Antibody variants against an Imm27 family immunity protein

The site on this Imm27 family immunity protein from Sphingobacteriaceae mixes charged and polar groups with nonpolar side chains, spread over helix, strand and loop. An antibody Fv must cover the nonpolar surface while replacing the hydrogen bonds to water that the polar groups give up.

Target sequence: MNFSKNEKELIGHWEFRDGKMNDDENAKRVEWLIKNHLKKVGSDESGWDILYIDPEDNRLWELIYFHGEMHGGGPPSLVNISEEEADKKYPNHLPY

Starting Fv: VH: EVQLVESGGGLVQPGGSLRLSCAASGFTINDYNMHWVRQAPGKGLEWVASIRVEYSTTYYADSVKGRFTISADTSKNTAYLQMNSLRAEDTAVYYCARLINYTGYEDTDAYWGQGTLVTVSS VL: DIQMTQSPSSLSASVGDRVTITCRASQSIYSFLAWYQQKPGKAPKLLIYSASSLESGVPSRFSGSRSGTDFTLTISSLQPEDFATYYCQQTLSFLYTFGQGTKVEIK

All structures and binding changes here are computed predictions, not measurements. Numbering runs sequentially along each chain. Antibody residues carry the prefix H: (heavy) or L: (light), and residues without a prefix belong to the target. Each variant is compared with the parent sequence, the best design up to that point.

Variant 1 changes Y to R at position H:105 and F to Y at position L:32. H:Y105 in CDR-H3 rests on K35, and L:F32 in CDR-L1 lies against K39, V41 and I53. Against the target, the pair makes for a worse predicted binder. No reliable binding geometry emerges, so contacts cannot explain the loss, although an arginine near K35 could be repelled.

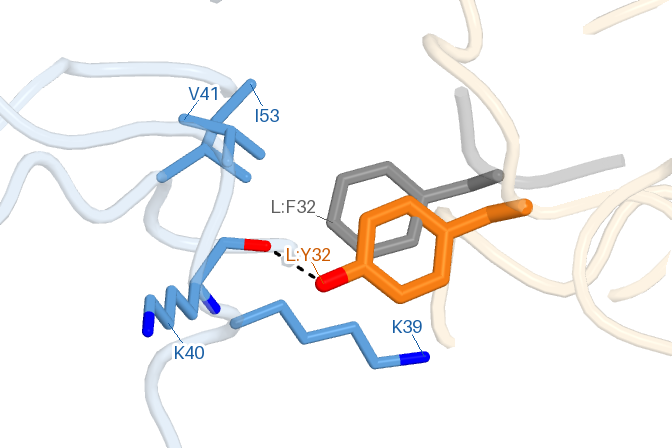
F to Y at position L:32 near K39, K40, V41 and I53, with the old side chain gray, the new one orange and target residues blue. Each close-up shows one of several predicted models, with close polar atoms joined by dashes; the text follows the consensus of the predictions, so the two can differ.

Variant 2 changes S to G at position L:28, F to L at L:32 and L to V at L:92. L:S28 grazes P95, L:F32 covers K39, V41 and I53, and L:L92 in CDR-L3 contacts I53 while its backbone hydrogen-bonds to K39. With these changes, the binder is predicted to grip about the same. L:L32 only brushes K39 and K40, and L:V92 keeps I53 alone. New backbone bonds, including one from L:G28 to target Y96, may compensate. The starting sequence remains the parent.

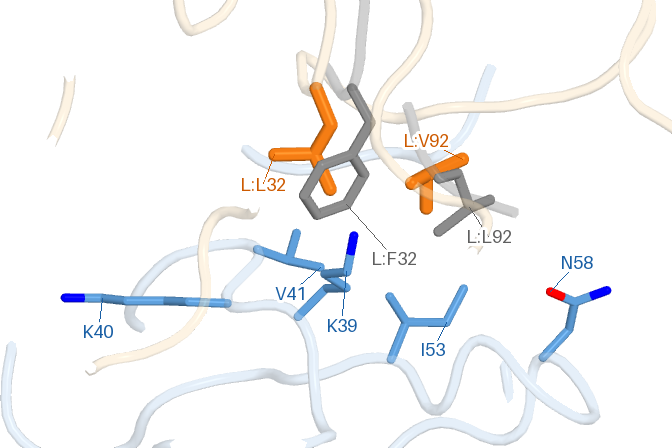
L to V at position L:92 and F to L at L:32, with K39, V41 and I53.

Variant 3 changes V to A at position H:53, S to F at L:50 and F to Y at L:94. The first two residues have no lasting target contact, whereas L:F94 lies against H37, K39, P55 and E56. If tested, this variant is expected to come out ahead of the parent. L:Y94 stays on K39 and P55 and hydrogen-bonds to the H37 backbone, L:F50 skims K40 and V41, and H:A53 makes no contact. The added hydroxyl is a plausible contributor, though it is not isolated. All three changes carry forward.

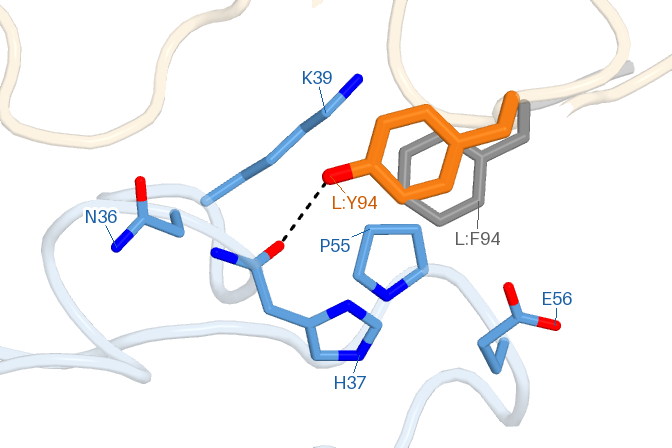
F to Y at position L:94, with H37, K39, P55 and E56.

Variant 4 changes Y to F at position H:55 and F to W at L:32. H:Y55 in CDR-H2 rests on and hydrogen-bonds to W32 and N36, and L:F32 covers K39, V41 and I53. According to the model, the pair likely diminishes binding. H:F55 retains only W32, and H:R52 loses its bond to N36. L:W32 touches K39 and bonds to the K40 backbone but leaves V41 and I53, suggesting that the larger ring fits this nonpolar patch poorly.

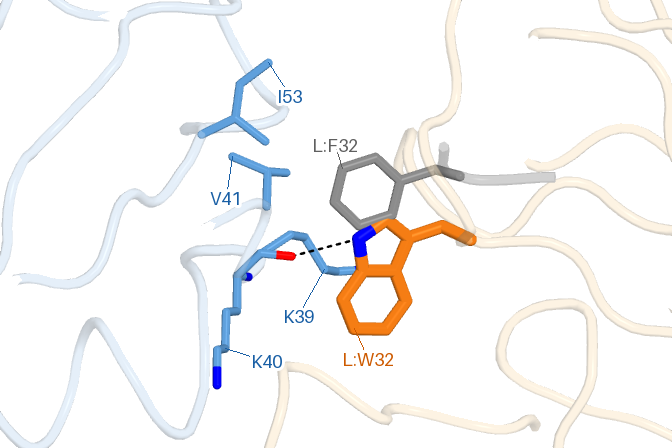
F to W at position L:32, with K39, K40, V41 and I53.

Variant 5 changes Y to T at position H:55 and N to D at H:101, replacing the tyrosine on W32 and N36 and an asparagine that grazes K39. The pair makes for a better predicted binder. H:T55 only brushes N36, but the H:D101 backbone bonds to K39, and H:E54 gains a salt bridge with K35. The tyrosine is thus dispensable here, and added negative charge may suit this lysine-rich surface. Both changes enter the parent sequence.

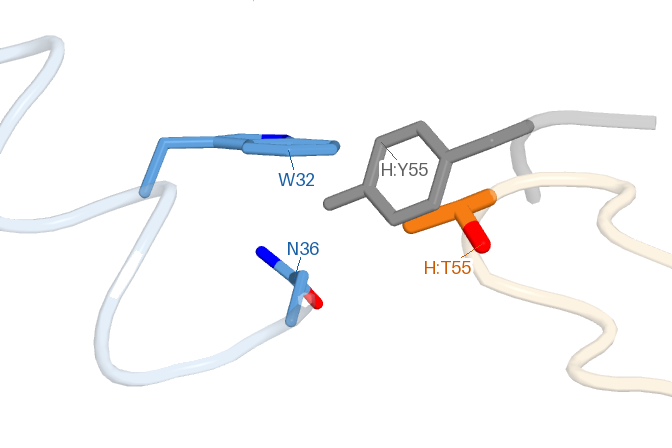
Y to T at position H:55, with W32 and N36.

Variant 6 changes R to Q at position H:52, Y to A at H:59 and Y to R at L:94. H:R52 bonds to N36 near the like-charged K35, H:Y59 skims E56, and L:Y94 holds the H37 backbone, K39 and P55. With these changes, the modelled grip is worse. H:Q52 keeps the N36 bond and H:A59 loses contact. L:R94 bonds to H37 but gives up the ring's packing on K39 and P55, a likely cost.

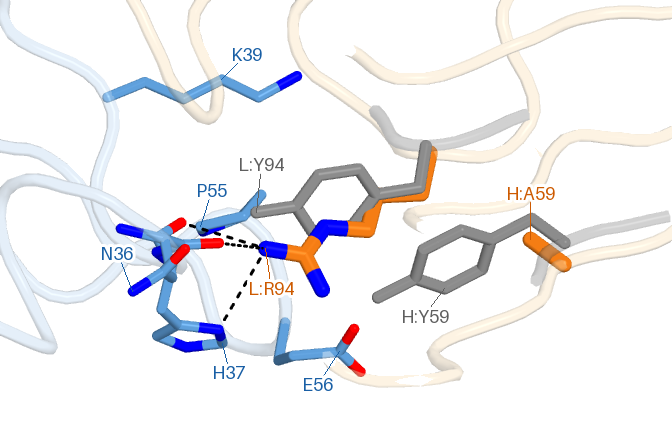
Y to R at position L:94 and Y to A at H:59, with H37, K39, P55 and E56.

Variant 7 changes Y to S at position L:30 and Y to F at L:96. L:Y30 spans V41, I53, L60, L94 and P95 and hydrogen-bonds to E83, while L:Y96 bonds to K39. In a test, this variant is expected to fall far behind the parent. L:S30 merely grazes V41, and L:F96 has no hydroxyl to offer K39. Both losses probably outweigh a new salt bridge between H:E106 and K40.

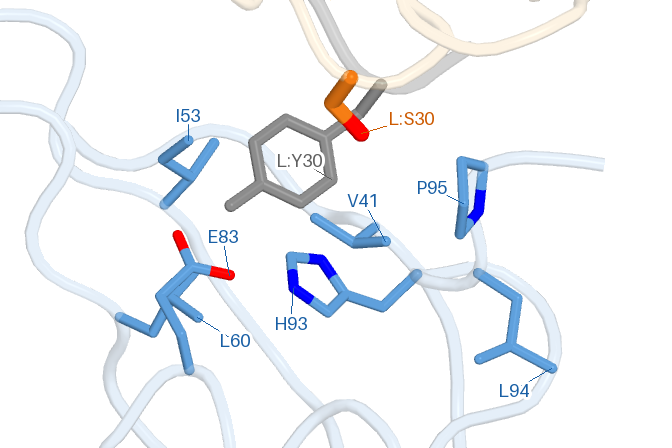
Y to S at position L:30, with V41, I53, L60, E83, L94 and P95.

Variant 8 changes L to I at position L:92 and Y to L at L:94. The old leucine contacts I53 and bonds to K39 through its backbone, and the tyrosine engages H37, K39 and P55. The model indicates that binding likely diminishes sharply. L:I92 keeps only I53, and L:L94 lies on P55 and E56 without the H37 bond. Since variant 2 tolerates a similar loss at L:92, the missing tyrosine is the stronger suspect.

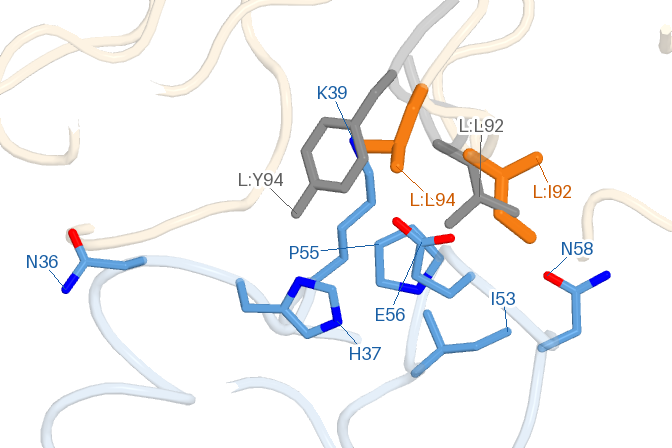
Y to L at position L:94 and L to I at L:92, with H37, K39, I53 and P55.

Variant 9 changes R to K at position H:52, which bonds to N36 beside K35, and S to A at L:28, which grazes P95. The pair makes for an essentially unchanged binder in the prediction. H:K52 keeps the N36 bond and adds one to the K35 backbone, and L:A28 settles on P95. Lysine appears able to stand in for arginine as a donor, but neither change is kept.

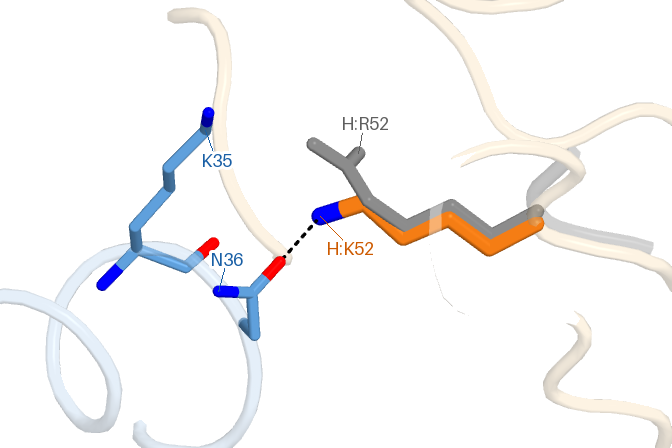
R to K at position H:52, with K35 and N36.

Variant 10 changes Y to R at position H:59, Y to W at H:102 and Y to L at L:30. These tyrosines respectively skim E56, rest on K39, and span the nonpolar patch from V41 to P95. With these changes, the binder is predicted to hold the target less well. H:R59 forms no salt bridge with E56, and H:W102 adds P95. L:L30 reaches only V41 and I53, so nonpolar character without the ring's reach seems insufficient.

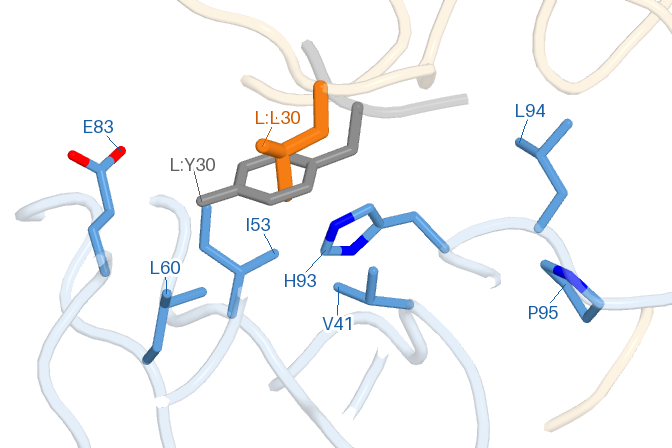
Y to L at position L:30, with V41, I53, L60, L94 and P95.

Variant 11 changes Y to N at position H:59, G to E at H:104 and Y to F at L:30. H:Y59 skims E56, H:G104 pairs with the K35 backbone, and L:Y30 covers its patch and bonds to E83. If tested, it is expected to trail the parent. H:N59 loses contact, and H:E104 shifts to I34, bringing its charge close to E31. L:F30 keeps most of the patch but loses V41 and E83, and H:D101 releases K39. Repulsion and lost contacts may both contribute.

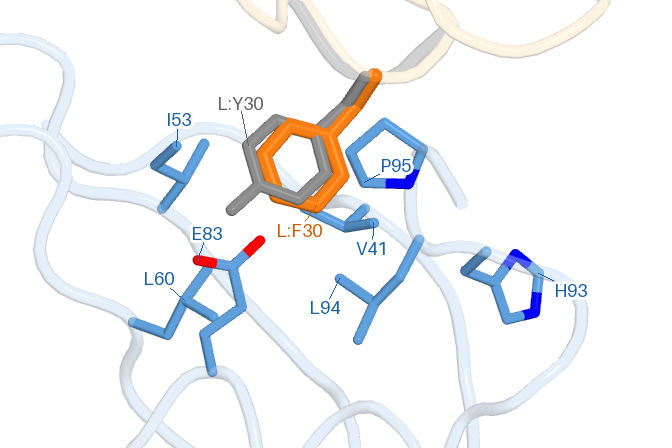
Y to F at position L:30, with V41, I53, L60, E83, L94 and P95.

Variant 12 changes E to R at position H:54, the salt-bridge partner of K35, and Y to N at L:30, on the nonpolar patch. From what the model says, the pair likely weakens binding greatly. H:R54 puts positive charge beside K35, and L:N30 trades all its packing for a hydrogen bond to H93. Either could account for the drop.

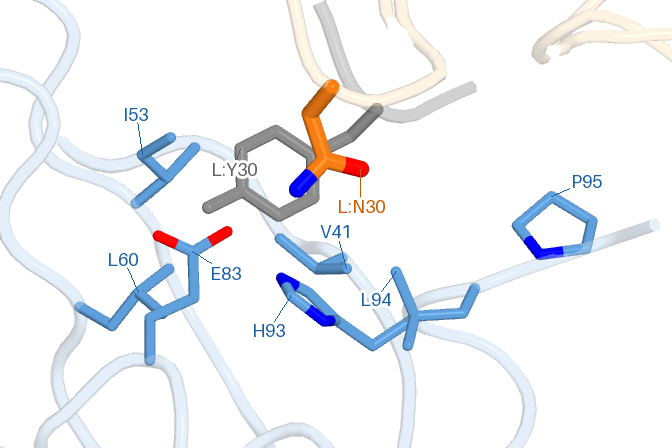
Y to N at position L:30, with V41, I53, L60, H93, L94 and P95.

Variant 13 changes D to T at position H:101, Y to W at H:102 and Y to F at L:30. Both heavy-chain residues engage K39, and L:Y30 engages the patch and E83. Together the changes make for a far worse predicted binder. H:T101 loses contact, H:W102 only brushes H37 and K39, and L:F30 keeps just V41, I53 and P95. The bonds from H:E54 and H:G104 to K35 also vanish, suggesting a wider loosening of the heavy chain.

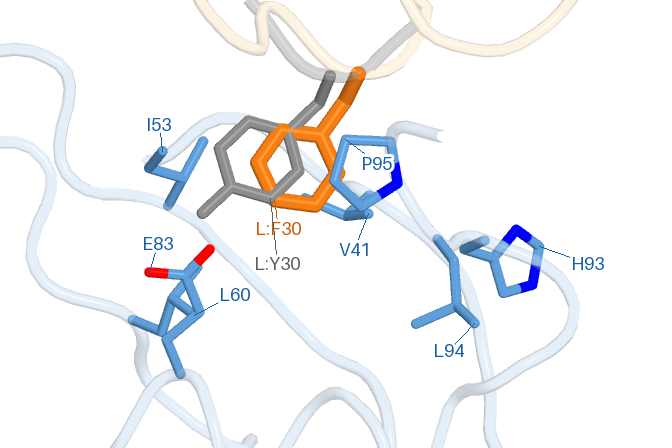
Y to F at position L:30, with V41, I53, E83 and P95.

Variant 14 changes Y to L at position H:102, Y to N at H:105 and S to A at L:28. H:Y102 rests on K39, while H:Y105 and L:S28 graze K35 and P95 respectively. With these changes, the computed grip is better. H:L102 lightly touches K35, N36 and L38 through K40, and H:N105 makes no contact. L:A28 lies against P95 and target Y96 and bonds to the latter through its backbone, with framework residues L:R66 and L:T69 also engaging this tail. Because the same alanine brings no net gain in variant 9, the smaller CDR-H3 residues may help the light chain settle. All three changes carry forward.

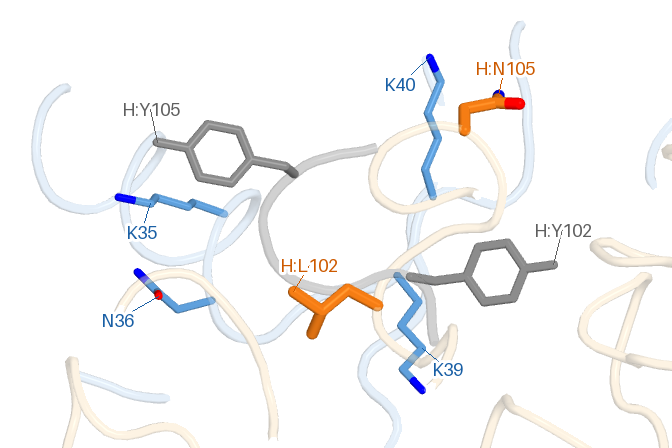
Y to L at position H:102 and Y to N at H:105, with K35, N36, K39 and K40.

Variant 15 changes Y to R at position H:59, D to S at H:101 and L to S at L:92. H:Y59 now rests on and bonds to E56, the other two bond to K39 through their backbones, and L:L92 also contacts I53. If tested, this variant is predicted to land far behind the parent. The model finds no dependable arrangement of the complex, so the cause is uncertain, although both serines alter positions that hold K39.

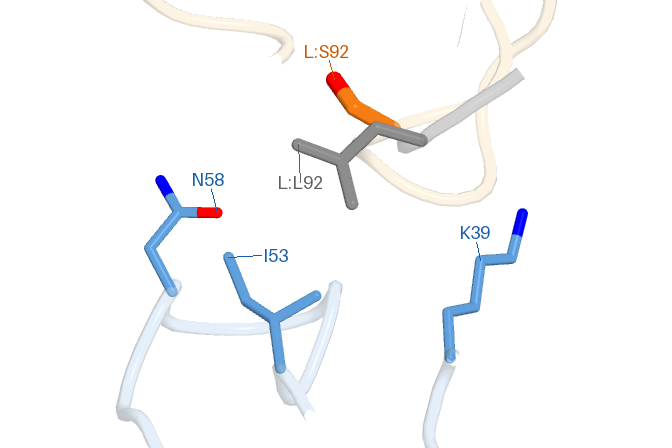
L to S at position L:92, overlaid on the parent's pose, with K39, I53 and N58.

Variant 16 changes L to I at position H:102, Y to H at L:30 and F to D at L:50. H:L102 lightly touches the stretch around K39, L:Y30 covers V41, I53 and H93 through P95, and L:F50 skims K40 and V41. By the model's account, binding likely diminishes greatly. H:I102 brushes only K39 and K40, L:H30 retains just a bond to the H93 backbone, and L:D50 finds no partner. H:D101 and L:A28 also lose their backbone bonds. Uncovering the nonpolar patch is again a probable cost.

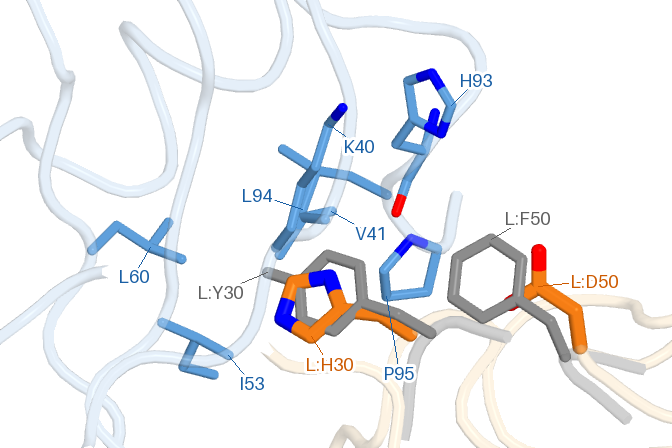
Y to H at position L:30 and F to D at L:50, with K40, V41, I53, H93 and P95.

Variant 17 changes A to S at position L:28, L to A at L:92 and Y to F at L:94. The old residues respectively contact P95 and target Y96, K39 and I53, and H37, K39 and P55. The set makes for a far worse predicted binder, with no trustworthy geometry to inspect. Two changes restore starting residues, which casts some suspicion on L:A92, a side chain perhaps too short to cover I53.

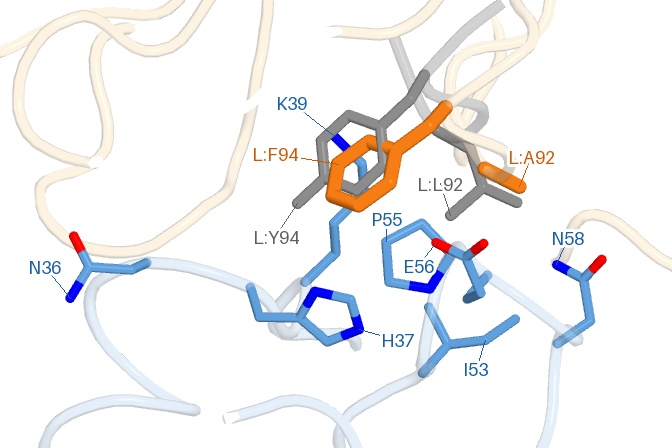
Y to F at position L:94 and L to A at L:92, with H37, K39, I53 and P55.

Variant 18 changes Y to W at position H:59, A to R at L:28 and F to P at L:50. H:Y59 bonds to E56, L:A28 holds P95 and target Y96, and L:F50 skims K40 and V41. With these changes, the binder is predicted to grip worse. H:W59 only grazes E56, L:R28 forms salt bridges with E83 and D87, and L:P50 meets P95 and target Y96. The new ion pairs apparently fail to repay the lost contacts, which include H:D101 with K39 and L:Y30 with P95.

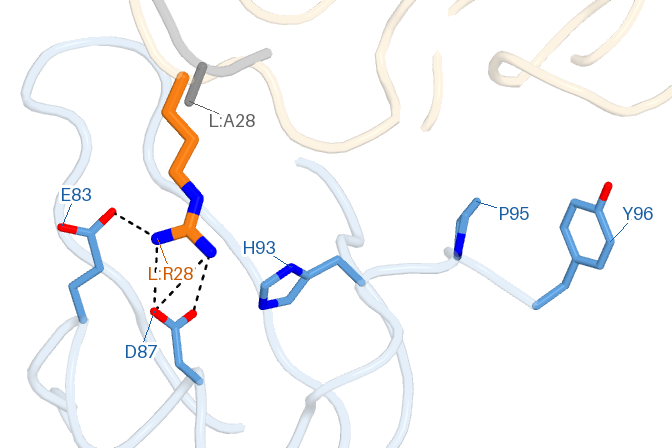
A to R at position L:28, with E83, D87, P95 and target Y96.

The best design is variant 14, which includes the changes from variants 3 and 5. It is predicted to bind far better than the starting Fv, with a confidently modelled interface.

Final Fv: VH: EVQLVESGGGLVQPGGSLRLSCAASGFTINDYNMHWVRQAPGKGLEWVASIRAETSTTYYADSVKGRFTISADTSKNTAYLQMNSLRAEDTAVYYCARLIDLTGNEDTDAYWGQGTLVTVSS VL: DIQMTQSPSSLSASVGDRVTITCRASQAIYSFLAWYQQKPGKAPKLLIYFASSLESGVPSRFSGSRSGTDFTLTISSLQPEDFATYYCQQTLSYLYTFGQGTKVEIK

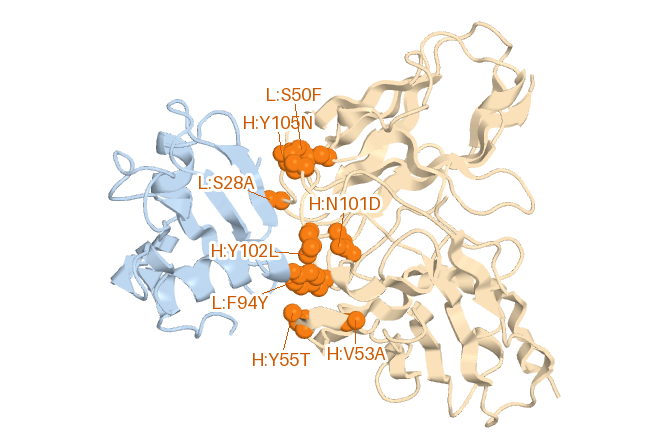
The final complex, with the target pale blue, the binder pale orange and side chains that differ from the start as orange spheres.

The predictions favor a binder that surrounds K39 and covers the adjoining nonpolar patch, although the combined changes make each single-position preference an inference. K39 takes hydrogen bonds from L:Y96 and the backbones of H:D101, L:T91 and L:L92. The patch is best served by tyrosine at L:30, phenylalanine at L:32 and an aliphatic residue such as leucine at L:92. Tyrosine at L:94 combines packing on P55 with a bond to the H37 backbone, and a small residue at L:28 fits the target's tail. On the heavy chain, the model favors a hydrogen-bond donor at H:52 for N36, an acid at H:54 for K35 and tyrosine at H:59 for E56, while H:55, H:102 and H:105 need no aromatic ring. It disfavors variants that replace L:Y30 or L:Y94, enlarge L:32, shrink L:92 to alanine or serine, or add like charge beside K35 or E31.